A leucine on one of the target's helices lies where the CDR1 and CDR3 loops of the starting binder meet, surrounded by a mixture of nonpolar and charged side chains. The target is a RelE family toxin of a type II toxin-antitoxin system from Desulfovibrionaceae, and the binder is a 126-residue nanobody (VHH). All structures and outcomes described here come from computation rather than from experiment.

Target sequence: MAARHWKVRFSNKAAKQAGKLPQHIRDSLLTLATDMELSGPMQPSWRNFSKMRNKRGEYYHCHLNGGKPRYVAVWTVADNTVRIIEVIYAGSHENADYRRLD

Starting nanobody sequence: QVQLVESGGGLVQAGDSLRLSCAASGRTLILKGIGWFRQALGKEREFVAVIKREDGKTYYTDSVKGRFTISRDNAKNTVYLQMNSLKPEDTAVYYCARGFGADDDAYKDPEYFNYWGQGTQVTVSS

Structure prediction before any mutation:
């Protein structure tokens, strides 16, 4: 058993977005969040995973599906010392502007 | 797939008690917000009680504070709502809900809850 897991939390915006996702996409998001609790913010096995940077710092992204519409999740490390990941976006790729996400 | 199943509703008289149960199955560990909402005929769904999974802190709407108690049994993946001193205005369909969750008062808004049960009717006669 892993002795130290990451904590995954959702920003208020991302939690509301998750409620609007199609069920199969929301289930994928649940799986991603579980994977992050077990192994942290680096998720290279997820489709189109990348670590990126904007003026607010580093963030991570992946696609939640391979089809259209394209859905994405965006997360940050909120506290690396206590191992907290925050999902800050969960919605369509078309509406995402993750360069301006808080 | 997450499934939530409520039980324990019924018809009771004012002053009586009821205990609602919500059994959950599926991948529920990430779902930090765990709560009860209710919807009376002709009204919007409203917050009743929530318990945060990680620290056990509880929140109640004012009209039930002191009468209702939310609790959980993690081994059974079940959440309870003990309802004492029931009043006719408590008549509603009661829904359990779980959400990915955010901190603080976000648990009062049903939009922050992502999985819902089918509901159980509670009717309190005078």
């Amino acid at each position: 058993m892993a002795a130290r897991h990451w904590k995954v939390r959702f920003s208020n915006k991302a939690a509301k977005q998750a409620g609007k996702l199609p069920q199969h996409i929301r289930d994928s998001l649940l799986t991603l969040a579980t994977d992050m609790e077990l192994s942290g913010p680096m998720q290279p096995s997820w489709r189109n995973f990348s670590k990126m940077r904007n003026k607010r710092g580093e963030y991570y992204h992946c696609h939640l599906n391979g089809g259209k519409p394209r859905y994405v999740a965006v997360w940050t490390v909120a506290d690396n010392t206590v191992r907290i990941i925050e999902v800050i976006y969960a919605g369509s790729h078309e509406n995402a502007d993750y360069r301006r996400l808080d | 797939q997450v499934q939530l199943v409520e039980s324990g509703g019924g018809l009771v008289q004012a002053g009586d008690s009821l205990r609602l149960s919500c059994a959950a199955s599926g991948r529920t560990l990430i779902l930090k917000g765990i709560g009860w909402f209710r919807q009376a005929l002709g009204k919007e769904r409203e917050f009743v009680a929530v318990i945060k999974r990680e620290d056990g802190k509880t929140y109640y709407t004012d009209s039930v504070k002191g009468r209702f108690t939310i609790s959980r049994d993690n081994a059974k993946n079940t959440v309870y709502l003990q309802m004492n001193s029931l009043k006719p205005e408590d008549t509603a369909v009661y829904y359990c809900a779980r959400g990915f969750g955010a901190d603080d008062d976000a648990y009062k808004d049903p939009e922050y809850f992502n999985y819902w049960g089918q509901g159980t009717q509670v009717t309190v006669s005078s």

Residues are numbered sequentially along each chain, not by an antibody convention. Each round makes a substitution in the running best, initially the starting nanobody, and compares the variant with it.

Round 1 makes Phe100→Val in CDR3, where the phenylalanine ring lies against target residues Phe10, Ala18, Arg26, Leu29 and Leu30. Predicted affinity for the target is reduced after this substitution, and it is not kept. The variant cannot be placed on the target with confidence. Valine is probably too short to fill this largely nonpolar hollow between a strand and the neighbouring helices.

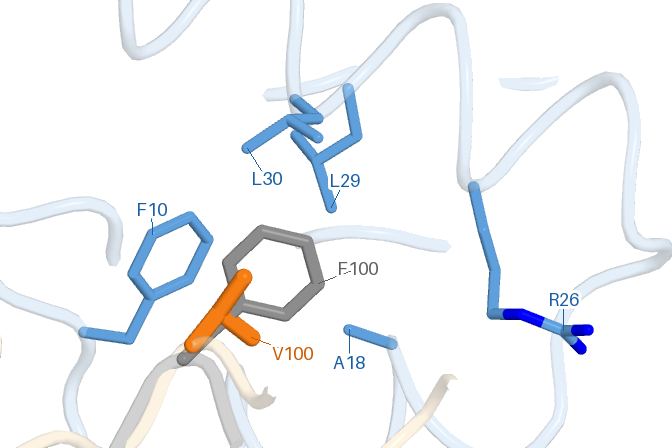
Phe100→Val near target Phe10, Ala18, Arg26, Leu29 and Leu30, with the old side chain in gray, the new one in orange and target residues in blue. Throughout, dashed lines are the polar contacts of just the one model drawn; a bond that most other predictions lack is treated as absent in the text.

Round 2 makes Tyr112→Asp in CDR3. The tyrosine rests along a target helix, touching Asn12, Ala15 and Lys16. The variant is predicted to bind less avidly than the running best and is set aside. No reliable binding arrangement emerges, but a small, charged aspartate would plausibly leave bare much of the surface that the ring covers.

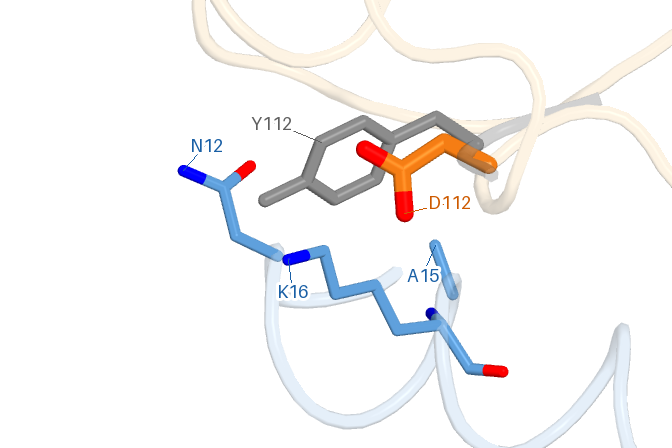
Tyr112→Asp, laid onto the earlier design's pose, beside target Asn12, Ala15 and Lys16.

Round 3 makes Glu54→Gly in CDR2, whose glutamate only grazes target Lys7. Against the target, the glycine form is predicted to perform worse than the running best, so the glutamate stays. The variant's position on the target is uncertain, and so faint a contact does not explain the result. Lost charge attraction or a more flexible loop could contribute.

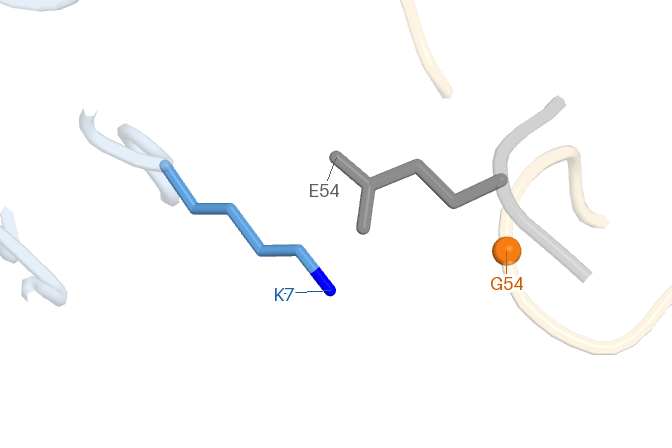
Glu54→Gly near target Lys7.

Round 4 makes Asn114→Ile in CDR3, where the asparagine leans on target Arg26. Predicted affinity improves over the running best, and the substitution is carried forward. Isoleucine keeps the Arg26 contact, reaches target Ala18 and forms a hydrogen bond to Arg26 through its own backbone. A branched hydrocarbon probably suits the alanine and the aliphatic stem of the arginine better than an amide does.

The surrounding interface also shifts. Binder Lys32 exchanges a salt bridge with target Glu37 for a hydrogen bond to the backbone of target Val8, and binder Asp109 pairs with target Lys16. Binder Tyr115 meets target Leu30, while Phe100 loses touch with Arg26.

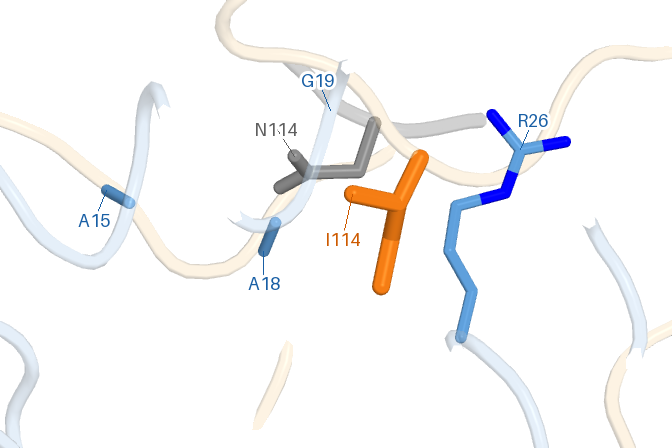
Asn114→Ile among target Ala15, Ala18, Gly19 and Arg26.

Round 5 makes Tyr115→Trp in CDR3. The tyrosine hydrogen-bonds to target Asp27 and lies against target Leu30. Computed affinity after the substitution is reduced, and tyrosine is retained. Tryptophan contacts target Arg26 and Leu30, and binder Ile114 now touches target Gly19, but both the Asp27 hydrogen bond and the salt bridge from binder Asp109 to target Lys16 disappear. The larger ring apparently cannot make up for these polar interactions.

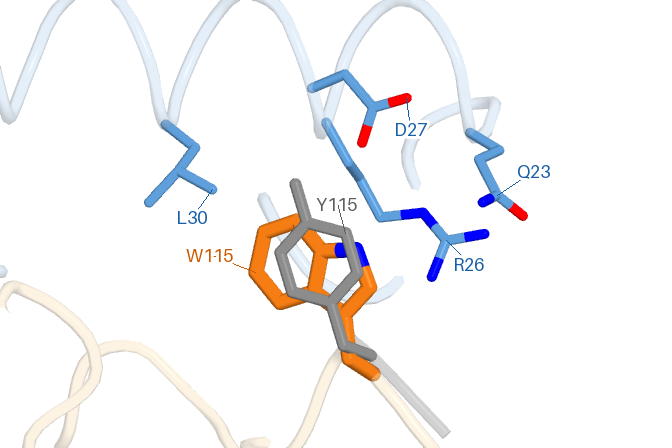
Tyr115→Trp beside target Gln23, Arg26, Asp27 and Leu30.

Round 6 makes Glu111→Asp in CDR3, where the glutamate both rests against target Lys16 and forms a salt bridge with it. This variant is predicted to bind more avidly than the running best, which it replaces. Aspartate still touches Lys16 but pairs its charge with target Lys20, and binder Gln1 comes into contact with target Asp27. With Asp109 already serving Lys16, the shorter acid may spread the loop's negative charge more usefully over the two lysines.

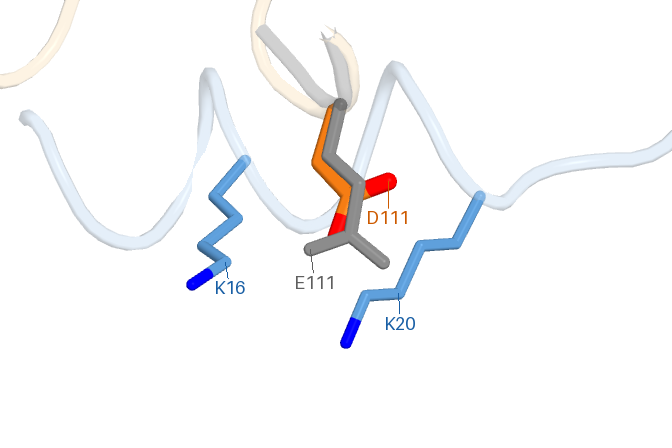
Glu111→Asp with target Lys16 and Lys20.

Round 7 makes Lys32→Leu in CDR1. The lysine donates a hydrogen bond to the backbone of Val8, in a target strand. The leucine form is expected to perform far worse than the running best and is dropped. Modelling finds no dependable placement for it. A leucine side chain cannot donate a hydrogen bond, so the likely cost is a lost attachment to the strand.

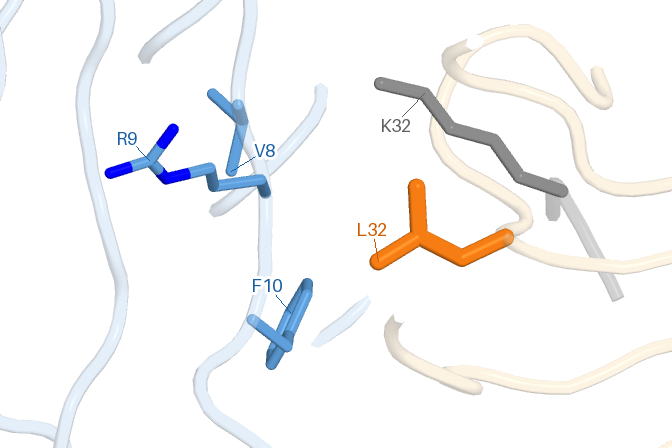
Lys32→Leu next to target Val8, Arg9 and Phe10.

Round 8 makes Phe100→Leu, replacing the ring that now contacts target Phe10, Ala18, Leu29 and Leu30. Predicted affinity is greatly diminished versus the running best, and phenylalanine stays. Leucine touches only target Phe10 and Ala15. Elsewhere, binder Ile114 gains target Gly19 and binder Arg27 loses target Thr34. Together with the valine result, this suggests that the hollow needs the reach and flat shape of a ring, and that nonpolar character alone is insufficient.

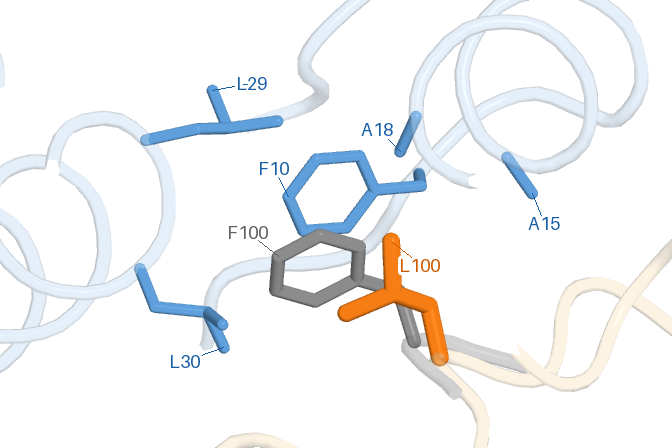
Phe100→Leu among target Phe10, Ala15, Ala18, Leu29 and Leu30.

Round 9 makes Arg27→Leu in CDR1, where the arginine by this stage lies against target Thr34. Modelled affinity after the substitution is sharply reduced, and it is not adopted. The variant has no well-defined position on the target. Arginine's length or polar tip may matter here, although the Thr34 contact seems too modest to explain so large an effect.

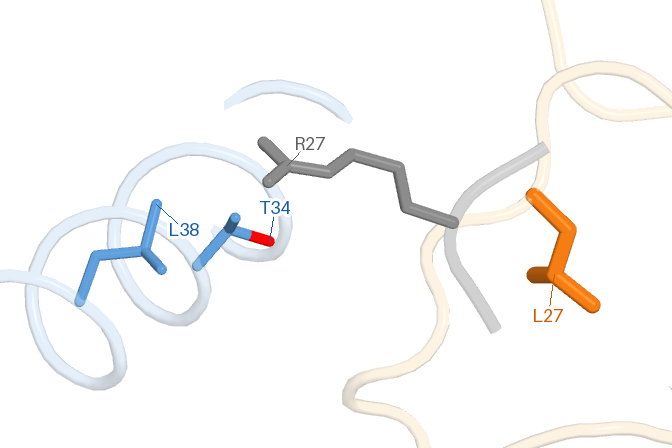
Arg27→Leu near target Thr34 and Leu38.

Round 10 makes Arg27→Glu, replacing the same neighbour of target Thr34 with an acid. The variant is expected to bind less avidly than the running best, so arginine remains. Glutamate only brushes target Leu30 and Thr34, while binder Ile30 gains contact with target Leu30. Both replacements are shorter than arginine and lack its positive charge. Charge alone is an unlikely explanation, since reversing it is predicted to cost less than introducing leucine.

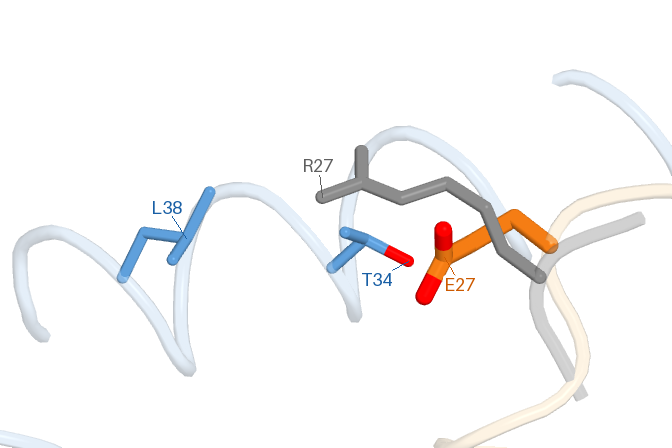
Arg27→Glu near target Thr34 and Leu38.

Round 11 makes Asp103→Ser in CDR3, at a residue whose backbone hydrogen-bonds to target Asn12. The serine form is predicted to perform on a par with the running best, which stays unchanged. Serine preserves the backbone bond and adds a side-chain hydrogen bond to Asn12. The addition may bring little because exposed polar groups can bond to water about as well as to each other.

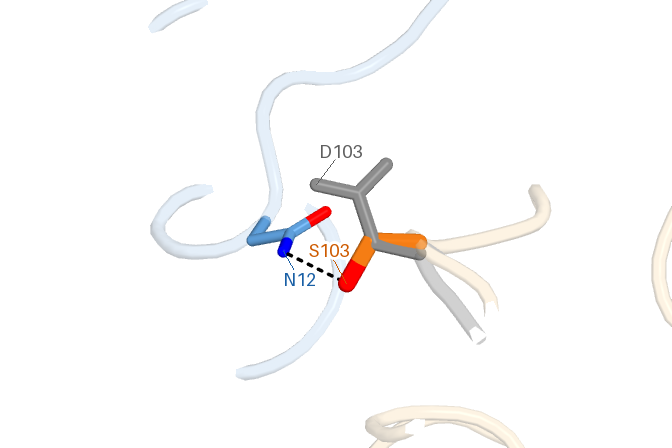
Asp103→Ser beside target Asn12.

Round 12 makes Leu31→His in CDR1, where the binder's leucine sits against target Leu30. Computed affinity is greatly diminished versus the running best, and the substitution is discarded. No trustworthy complex is obtained. A rigid, polar imidazole is probably a poor partner for the target leucine, and burying it would mean stripping away water without compensation.

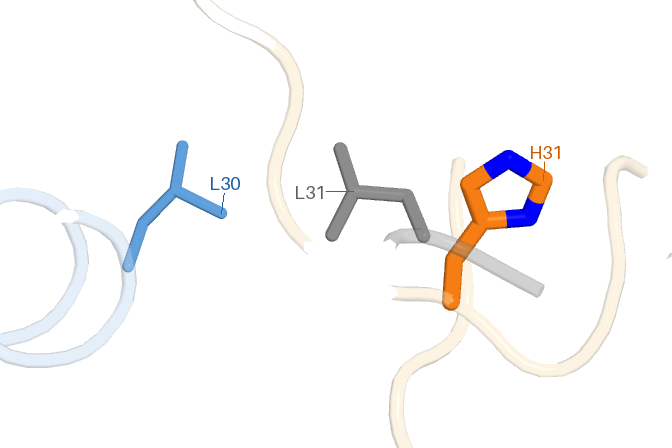
Leu31→His, laid onto the earlier design's pose, next to target Leu30.

Round 13 makes Leu29→Arg in CDR1, where the binder's leucine has no consistent contact with the target. Predicted affinity after the substitution is improved, and this variant becomes the running best. The arginine forms a salt bridge with target Glu37, the acid that binder Lys32 left in round 4. Binder Arg27 loses its contact with target Thr34, but the new charge pair at a previously idle position appears to outweigh that loss.

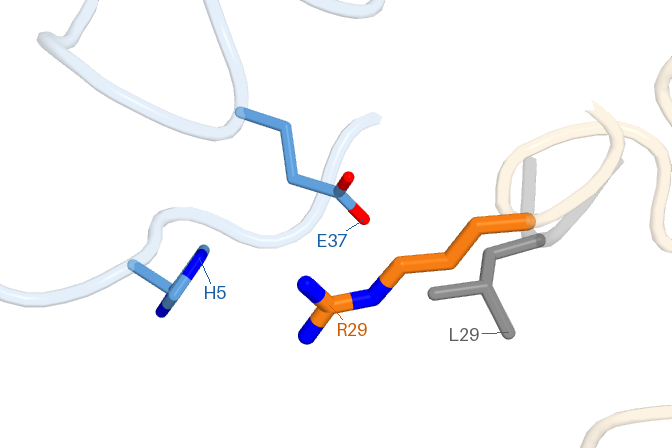
Leu29→Arg with target His5 and Glu37.

Round 14 makes Tyr112→Leu, removing the ring that spans target Asn12, Ala15 and Lys16. The variant is predicted to bind far less avidly than the running best and is not kept. Leucine holds Ala15 and Lys16 but misses Asn12. Binder Asp103 also loses its backbone bond to Asn12, and binder Ile30 parts from target Val8. The tyrosine thus seems both to cover the helix and to help seat other parts of the binder.

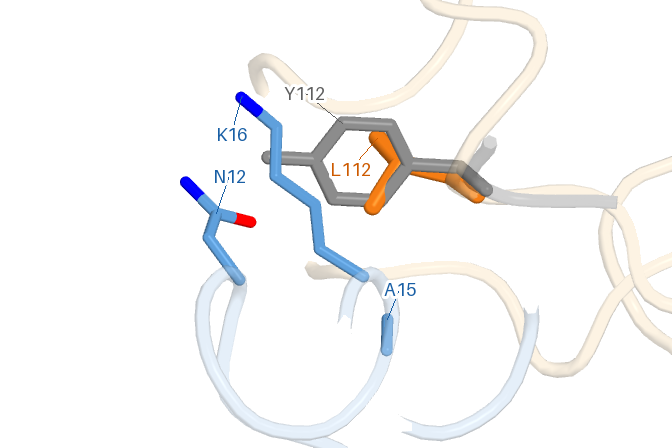
Tyr112→Leu beside target Asn12, Ala15 and Lys16.

Round 15 makes Phe113→Val in CDR3, where the phenylalanine has only glancing contact with target Gly19 and Arg26. The valine form is expected to perform far worse than the running best, and phenylalanine is retained. Valine makes the same faint contacts, so the interface does not account for the difference. The ring may instead support the shape of CDR3 from within the nanobody.

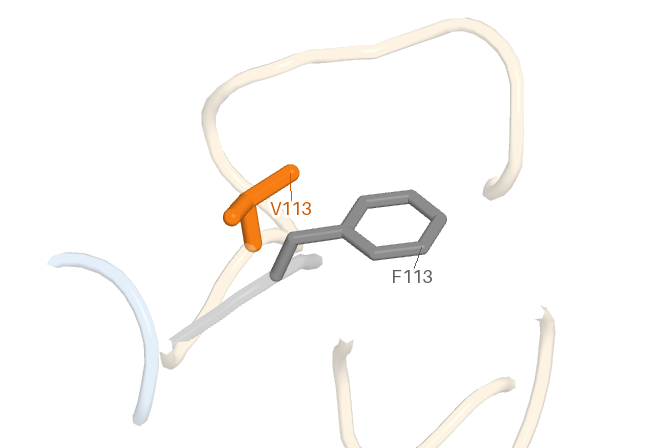
Phe113→Val, with no target residue close enough to be drawn.

Round 16 makes Tyr112→Asp again, now in the current running best, whose tyrosine still touches target Asn12, Ala15 and Lys16. Predicted affinity is greatly diminished, and the tyrosine stays. Aspartate forms a salt bridge with Lys16, and binder Ala102 meets Asn12. However, the ring's contacts are gone, as are the Asp103 backbone bond to Asn12 and the Asp111 contact with Lys16. Another acid near this lysine appears to be no substitute for broad aromatic coverage, which leucine also fails to supply.

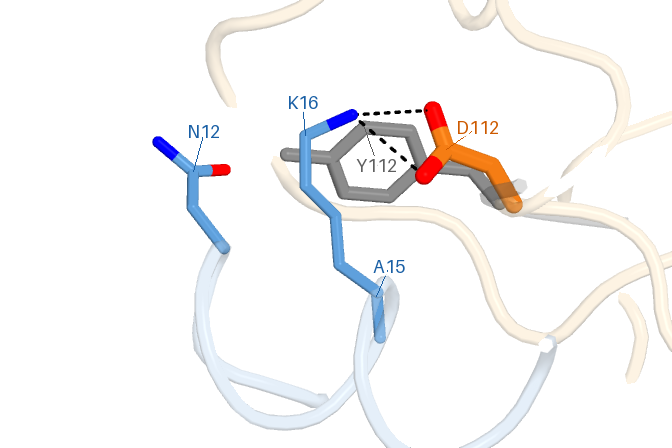
Tyr112→Asp beside target Asn12, Ala15 and Lys16.

The best design overall is that of round 13, which carries Leu29→Arg + Glu111→Asp + Asn114→Ile. It is predicted to bind far better than the starting nanobody, although its modelled interface is only moderately certain.

Final nanobody sequence: QVQLVESGGGLVQAGDSLRLSCAASGRTRILKGIGWFRQALGKEREFVAVIKREDGKTYYTDSVKGRFTISRDNAKNTVYLQMNSLKPEDTAVYYCARGFGADDDAYKDPDYFIYWGQGTQVTVSS

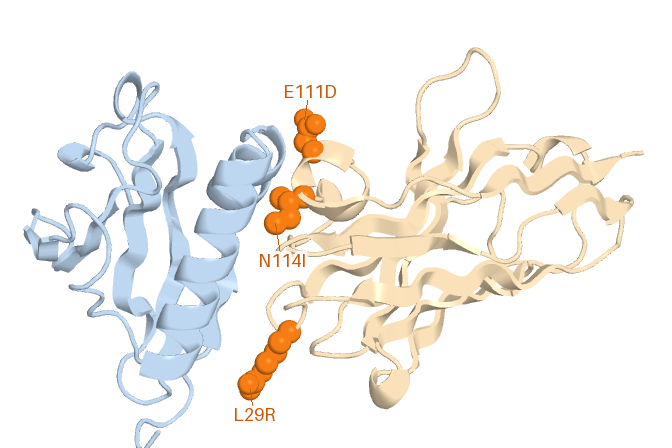
The whole final complex, with the target in pale blue, the binder in pale orange and the side chains that differ from the start as orange spheres.

For this target, the predictions favor a nonpolar centre anchored by aromatic rings. Binder position 100 is best served by phenylalanine in the hollow formed by target Phe10, Ala18, Leu29 and Leu30, and position 112 by tyrosine across target Asn12, Ala15 and Lys16. Around them, binder Leu31 covers target Leu30 and Ile114 meets target Ala18 and Arg26. Binder Tyr115 supplies both a ring for Leu30 and a hydrogen bond to target Asp27.

At the rim, the predictions favor complementary polar groups: arginine at binder position 29 for target Glu37, lysine at 32 for the backbone of target Val8, and aspartates at 109 and 111 near target Lys16. Aspartate is preferred to glutamate at 111, although its salt bridge to target Lys20 does not persist in the final model. Position 103 binds through its backbone and accepts either aspartate or serine.

The changes to avoid, on these predictions, are smaller non-aromatic residues at binder positions 100 and 112, histidine at 31, leucine at 32 and tryptophan at 115. Binder Arg27, Glu54 and Phe113 are also best left in place, because the replacements tried lower predicted affinity even though these residues make little direct contact with the target.